The target is the NADH:ubiquinone oxidoreductase 30kDa subunit domain-containing protein from Eubacteriales.

Target sequence: MEKMNDYLFKIEKVELLSVIMEKKNALWRLVQICCAMVNDQYEITYSFANGYEFENFRLIVDKDEEVPSISRVYNAAIFYENEMHELFGLNVSEIKTNLKDRLYRIDAQTPFKKEANE

Starting minibinder sequence: MKIFEYYDDDGWRHIAFEDDDGNIIYIDAKIFKDKNGNLILERRIYELIDGKLILIMTVISKIR

Predicted complex (target, then binder):
């Protein structure tokens, strides 16, 4: 994990779930997840808040790289993860392992997108 | 849990949902092309805090 500024840390994909668990255990709330195309890669930012404290964790992945879902820890992530798939074509590992049917019911249907030519 | 979702006449998508901790999140978002032809997502995230919607974050993301 590399500190980029007072509010932003760069992480590697292998660090993602441990960072997310630390935030959940410290009672931080997930503010949003956003994706952006930067230099032909996806830049994924996970934003958290606790009171007036704000922290962002940024992951950079290649276009075809798979990113693990965090929705098991933060149920609201389902909305953002579906949006990243629909709009950016990002491959998010949908992990419906060991979760009950009482999970957050966001019935967003994500159509599969063809790879877009610029 | 999604509370509501709709698109307005200006193309903004408006979404409200409740997270597992009971926080109420409101998002508006729009997709548009910038002057260079890039497809852009603009998103504003609000939280309901003490009965008021507080702007927490604005995001501008290049889709492609």
């Amino acid at each position: 994990m590399e500190k980029m500024n007072d509010y932003l840390f760069k992480i590697e994909k292998v660090e993602l779930l441990s960072v997310i668990m630390e935030k959940k255990n410290a009672l931080w709330r997930l503010v949003q997840i956003c994706c952006a195309m930067v230099n032909d890669q996806y830049e994924i930012t996970y934003s958290f808040a606790n009171g007036y404290e704000f922290e962002n964790f940024r992951l950079i992945v290649d276009k075809d790289e798979e990113v693990p879902s965090i929705s098991r820890v933060y149920n609201a992530a389902i909305f953002y993860e579906n949006e990243m798939h629909e709009l950016f074509g990002l491959n998010v590992s949908e992990i419906k392992t060991n979760l009950k049917d009482r999970l957050y019911r966001i019935d967003a249907q994500t159509p599969f997108k063809k790879e877009a030519n610029e | 849990m999604k509370i509501f979702e709709y698109y307005d006449d200006d193309g903004w998508r408006h979404i409200a949902f409740e997270d597992d901790d009971g926080n109420i999140i409101y998002i508006d978002a729009k997709i548009f092309k910038d002057k260079n032809g890039n497809l852009i997502l603009e998103r504003r995230i609000y939280e309901l805090i003490d009965g008021k919607l507080i702007l927490i974050m604005t995001v501008i993301s290049k889709i492609r």

All structures and binding outcomes here come from computed predictions of the interface, and none is measured.

## Mutant 1: D19->E

The mutation lengthens an acidic side chain on binder strand 2, where D19 only grazes target A76. It is predicted to weaken binding, so the starting design remains the baseline. E19 brushes target R29 and L30 without forming a salt bridge, while binder D20 loses its packing against target N75. Disturbing the neighboring loop may be the cost.

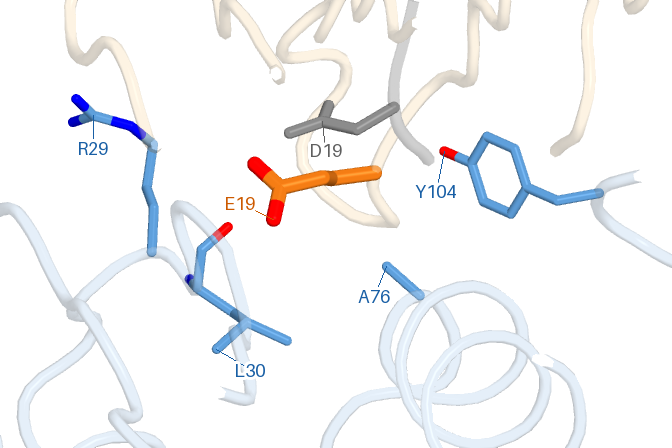
D19->E with target R29, L30, A76 and Y104; close-ups show the old side chain in gray, the new in orange and target residues in blue. Each close-up shows one of several predicted models, with close polar atoms joined by dashes; a bond that most other predictions lack is treated as absent in the text.

## Mutant 2: I56->V + K62->F

On binder strand 5, I56 lightly touches target V31, and K62 makes a backbone-to-backbone hydrogen bond with target M37. The mutant is predicted to bind more weakly and is dropped. Both contacts survive, although the pose shifts, so the contacts do not explain the result.

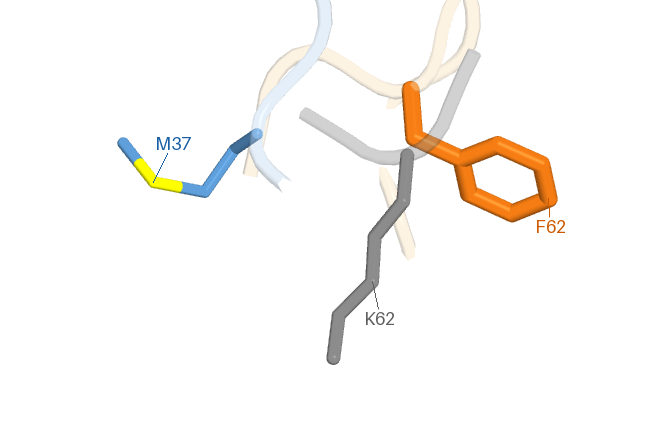
K62->F beside target M37.

## Mutant 3: I27->Y

Binder I27, on strand 3, rests against Y80 in a target helix. Tyrosine leaves predicted binding essentially unchanged, and the baseline keeps isoleucine. Y27 meets the same target residue, suggesting that there is room for a ring here but little to gain from one.

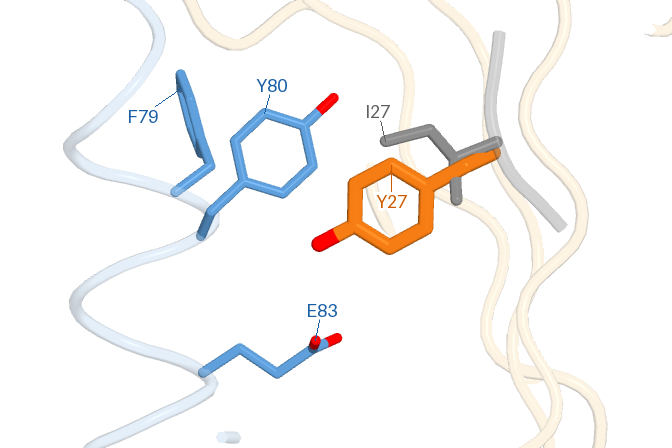
I27->Y with target F79, Y80 and E83.

## Mutant 4: L41->R + K62->V

Binder L41, on strand 4, makes a hydrophobic contact with target L87, while binder K62 pairs with the backbone of target M37. The result is a large predicted loss, and neither mutation is kept. The mutant cannot be placed reliably on the target. A charge facing leucine is a plausible cause, but the effect of K62->V cannot be separated out.

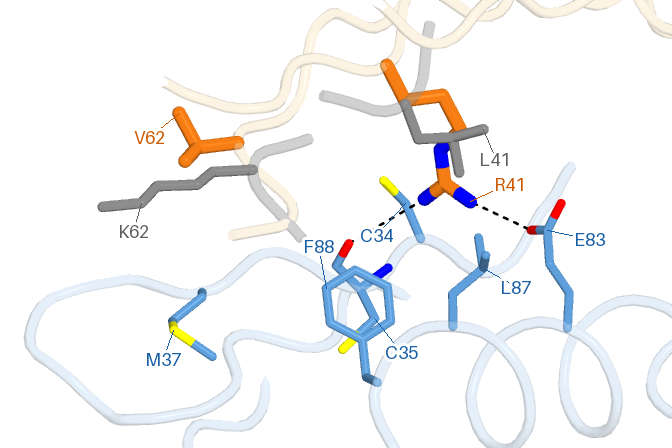
L41->R + K62->V with target C34, C35, M37, E83, L87 and F88.

## Mutant 5: R43->L + R64->V

From binder strand 4, R43 hydrogen-bonds to the target's Q32 and I33 backbone, lies against its Y80 and forms a salt bridge with its E83. Binder R64 only skims target L87. The pair is predicted to diminish binding sharply and is discarded. No trustworthy pose emerges. Leucine cannot supply the polar interactions of R43, making that mutation the likelier cause.

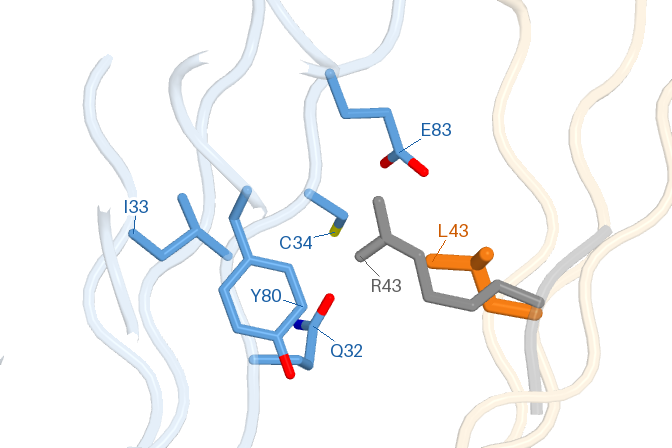
R43->L overlaid on the baseline pose, with target Q32, I33, C34, Y80 and E83.

## Mutant 6: I31->A + I45->W

Binder I31, on strand 3, contacts target L87, and binder I45, on strand 4, contacts target Q32. This mutant is predicted to bind far more weakly, and the baseline stands. Its placement is too uncertain to assign contacts. Alanine may strip away hydrophobic packing, tryptophan may crowd the interface, or both.

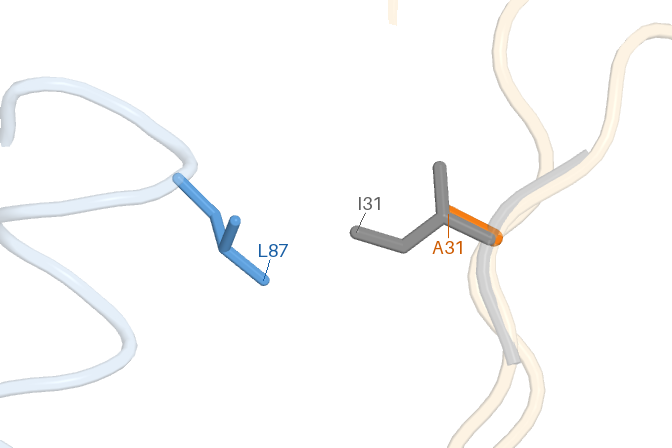
I31->A overlaid on the baseline pose, beside target L87.

## Mutant 7: D20->A + R43->D

Binder loop residue D20 sits against target N75, and binder R43 engages target Q32, I33, Y80 and E83. Replacing both is predicted to weaken binding greatly, so neither change carries forward. The complex has no dependable modelled arrangement. Aspartate at 43 is probably too short to reach the old partners and could repel target E83, though D20->A may also contribute.

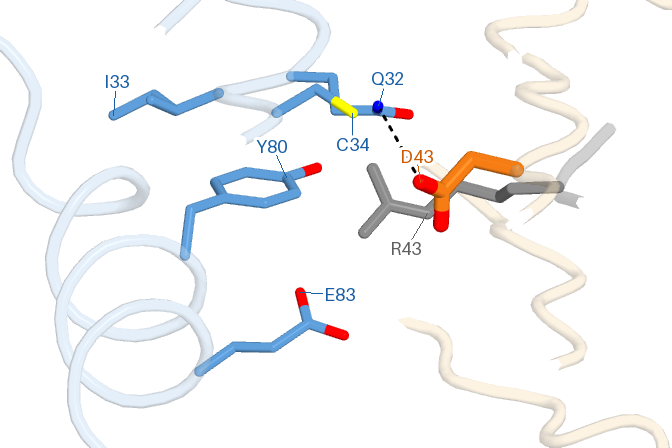
R43->D with target Q32, I33, C34, Y80 and E83.

## Mutant 8: M57->F + I63->T

Along binder strand 5, M57 lies across target strand residues Q32, S47 and F54, and I63 meets target helix residues L87 and F88. A large predicted loss follows, and the mutant is set aside. With no reliable pose, any explanation is tentative: a rigid ring may fit less well than flexible methionine, and threonine offers less hydrophobic surface than isoleucine.

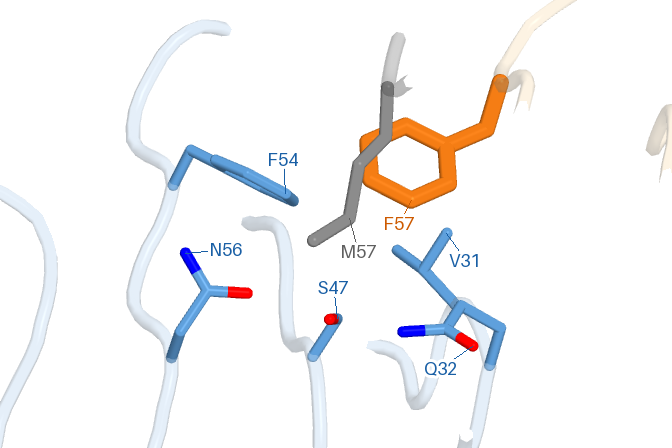
M57->F with target V31, Q32, S47, F54 and N56.

## Mutant 9: D19->A + I25->V

Both mutations shorten binder side chains with marginal contacts, D19 to target A76 and I25 to target Y80. Together they are predicted to strengthen binding and become the baseline. A19 has no persistent target contact, and V25 still only grazes its partner. The pose shifts, however, bringing binder M1 against target N75 and A76, and binder I3 against target F79. The benefit may come indirectly from this reseating, and neither mutation can be credited alone.

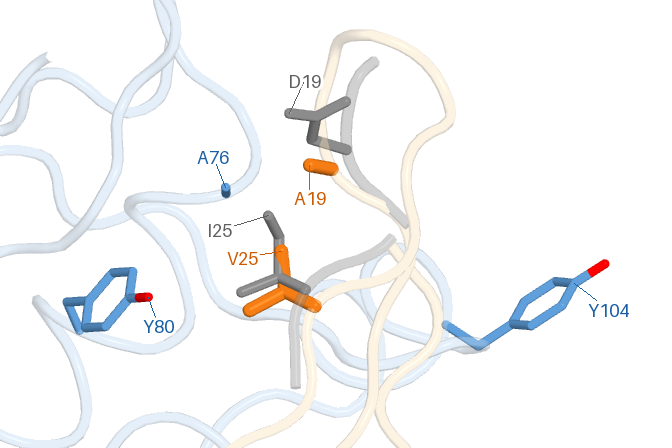
D19->A + I25->V with target A76, Y80 and Y104.

## Mutant 10: V59->T

Binder V59, on strand 5, packs against C34 in a target strand. Threonine is predicted to boost binding and joins the baseline. T59 keeps that contact, while binder R43 gains packing with target E83 and binder M57 with target V31. The contacts just acquired by binder M1 and I3 disappear. Threonine may suit the polar surroundings near target Q32 while preserving valine's compact shape, although no new hydrogen bond appears.

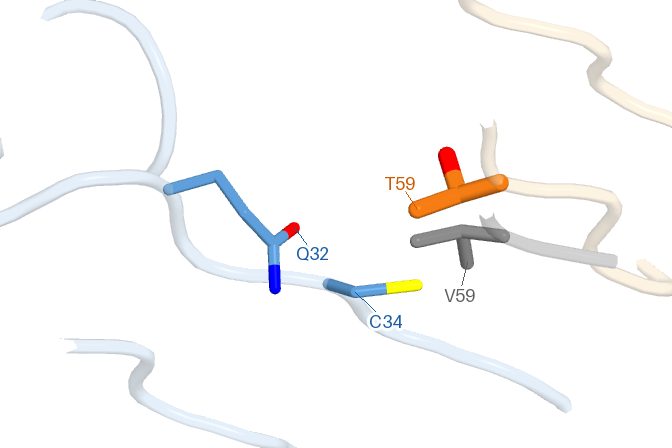
V59->T with target Q32 and C34.

## Mutant 11: I3->T + I45->E

Binder I3 now has no stable target contact, and binder I45 rests on target Q32. The mutant is predicted to bind much more weakly and is not retained. E45 hydrogen-bonds to target Y80 and binder M1 reaches target I78, but binder E47 loses its packing against target R29. Partly burying a negative charge at 45 may cost more than the hydrogen bond repays, though I3->T is not ruled out.

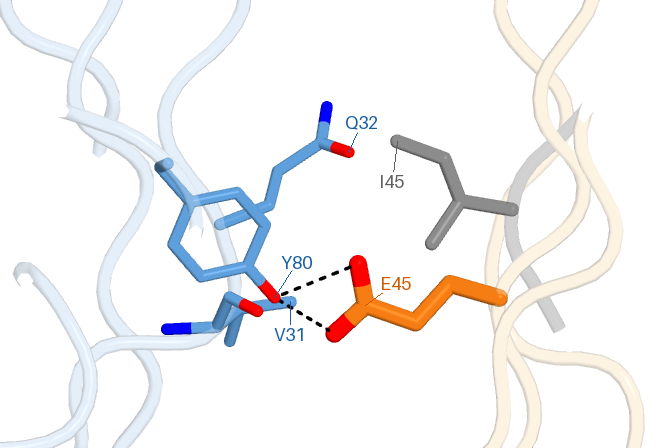
I45->E with target V31, Q32 and Y80.

## Mutant 12: M57->F + T59->H

Binder M57 covers target V31, Q32 and F54, and binder T59 touches target C34. Rings at both positions are predicted to diminish binding severely, leaving the baseline as it is. F57 loses target V31 but keeps the other partners, H59 stays on target C34, and binder R64 gains a hydrogen bond to the target's L87 backbone. This surface may accommodate rigid bulk poorly at either position or both.

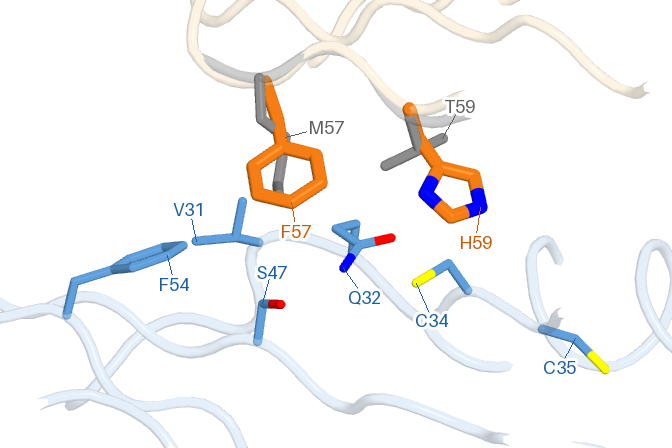
M57->F + T59->H with target V31, Q32, C34, C35, S47 and F54.

## Mutant 13: I3->L + E47->W

Binder I3 lacks a steady partner, while E47, on binder strand 4, packs against target R29 and forms a salt bridge with it. Predicted binding stays about level, and the pair is not adopted. W47 lies against target R29 and V31. Binder D21 picks up a salt bridge to that arginine, and binder N23 packs against it, which may offset the lost charge pair.

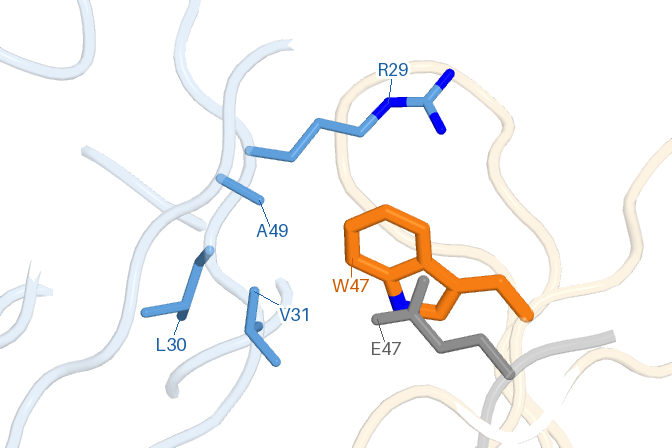
E47->W with target R29, L30, V31 and A49.

## Mutant 14: R43->K + I45->N

Binder R43 ties together target Q32, the I33 backbone, Y80 and E83, whereas binder I45 merely packs against target Q32. This is a predicted gain, and both mutations enter the baseline. K43 gives up packing with target Y80 but preserves the hydrogen bonds and salt bridge. N45 hydrogen-bonds to the target's V31 backbone, Q32 and Y80. Binder T59 also bonds to target Q32, and binder I3 returns to target F79. The pair probably works by extending the polar network with a neutral amide while retaining the positive charge.

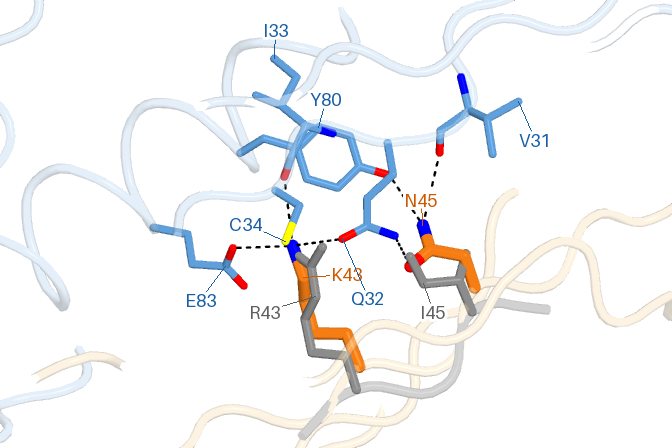
R43->K + I45->N with target V31, Q32, I33, C34, Y80 and E83.

## Mutant 15: E5->Q + Y7->V

On binder strand 1, E5 brushes target loop residues L103 and Y104, and Y7 makes no lasting contact. The mutant is predicted to bind more tightly and becomes the baseline. Q5 hydrogen-bonds to the target's L103 backbone, while V7 still has no steady partner. Binder R13 and A29 now pack against target Y104, with R13 also bonding to its backbone. Glutamine can donate a hydrogen bond where glutamate cannot, which may help secure this loop, though Y7->V could contribute indirectly.

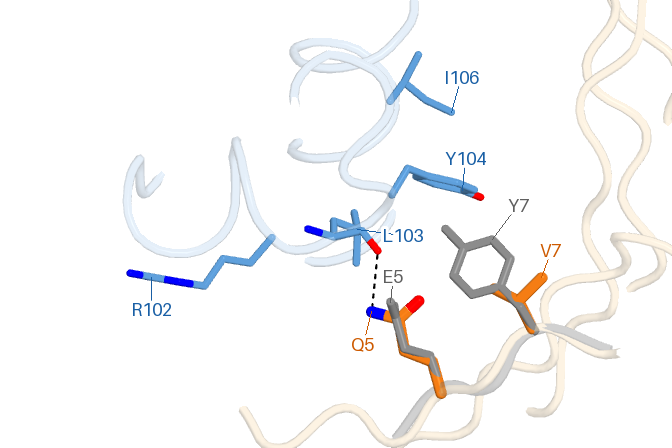
E5->Q + Y7->V with target R102, L103, Y104 and I106.

## Mutant 16: F17->I + M57->R

Binder F17, on strand 2, nestles against target A76, F79 and Y80, and binder M57 spans target V31, Q32, S47 and F54. The pair is predicted to weaken binding substantially and is rejected. I17 reaches only target F79, and R57 trades its packing for hydrogen bonds to target S47 and N56. Binder D20 also loses packing with target Y74 and bonds to the target's N75 and A76 backbone. Reduced packing at either mutated site likely outweighs the new polar contacts.

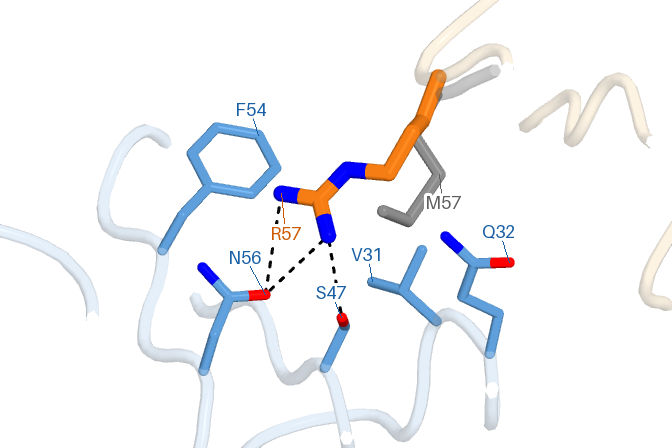
M57->R with target V31, Q32, S47, F54 and N56.

## Mutant 17: E47->F + T59->L

Binder E47 forms a salt bridge with target R29, while binder T59 hydrogen-bonds to target Q32 and touches target C34. The outcome is a large predicted loss, and the baseline holds. F47 packs against target R29 and V31, and L59 against target Q32 and C34, without the former polar interactions. Contacts around binder D20 also rearrange. Since an aromatic residue at 47 is tolerated in mutant 13, suspicion falls more on the larger, nonpolar L59, although neither mutation is tested alone.

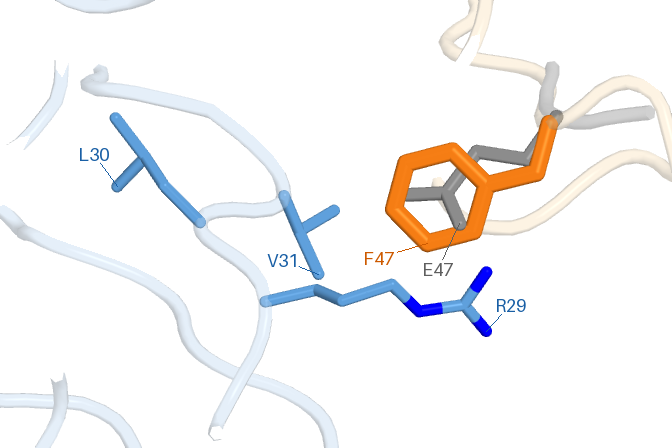
E47->F with target R29, L30 and V31.

## The resulting design

The best design overall is mutant 15, which carries E5->Q + Y7->V + D19->A + I25->V + R43->K + I45->N + V59->T. It has a confidently modelled interface and is predicted to bind far more tightly than the starting design.

Final sequence: MKIFQYVDDDGWRHIAFEADDGNIVYIDAKIFKDKNGNLILEKRNYELIDGKLILIMTTISKIR

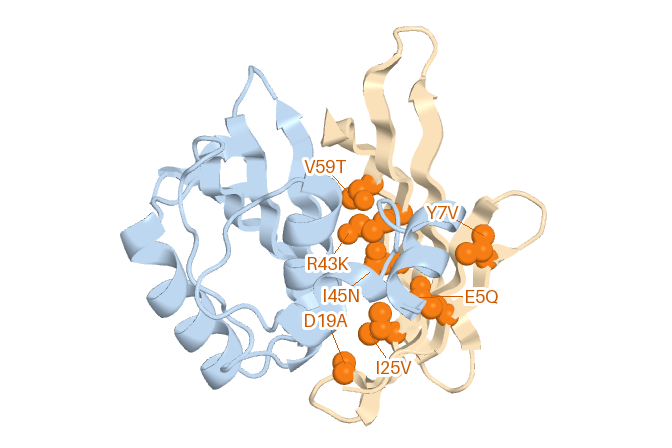
The whole final complex, with the target in pale blue, the binder in pale orange and side chains that differ from the start as orange spheres.

The predictions favor a polar center built around target Q32. Binder position 43 calls for a long, positive side chain that reaches target E83 and the I33 backbone. Lysine there works well with a small neutral amide at 45, and compact threonine is preferred at 59. Mutants with leucine or aspartate at 43, tryptophan or glutamate at 45, or histidine or leucine at 59 all show large predicted losses.

Around that center, the predictions favor keeping hydrophobic packing: aromatic binder F17 against target A76, F79 and Y80; aliphatic binder I31, L41 and I63 against the target's L87 and F88 patch; and flexible binder M57 across target V31, Q32, S47 and F54. They argue against smaller or more polar residues at these sites, and against phenylalanine or arginine at 57. These warnings, like those for the center, come from paired mutations, so individual blame remains an inference.

At the edges, the favored design hydrogen-bonds to the target's backbone, through binder Q5 and R13 at target L103 and Y104, binder D20 at target N75 and A76, and binder S61 and the K62 backbone at target C35 and M37. Added aromatic bulk at binder 27 or 47 brings no predicted gain in the mutants tried. Overall, the predictions favor similar-sized or smaller replacements that extend hydrogen bonding while leaving the hydrophobic packing intact.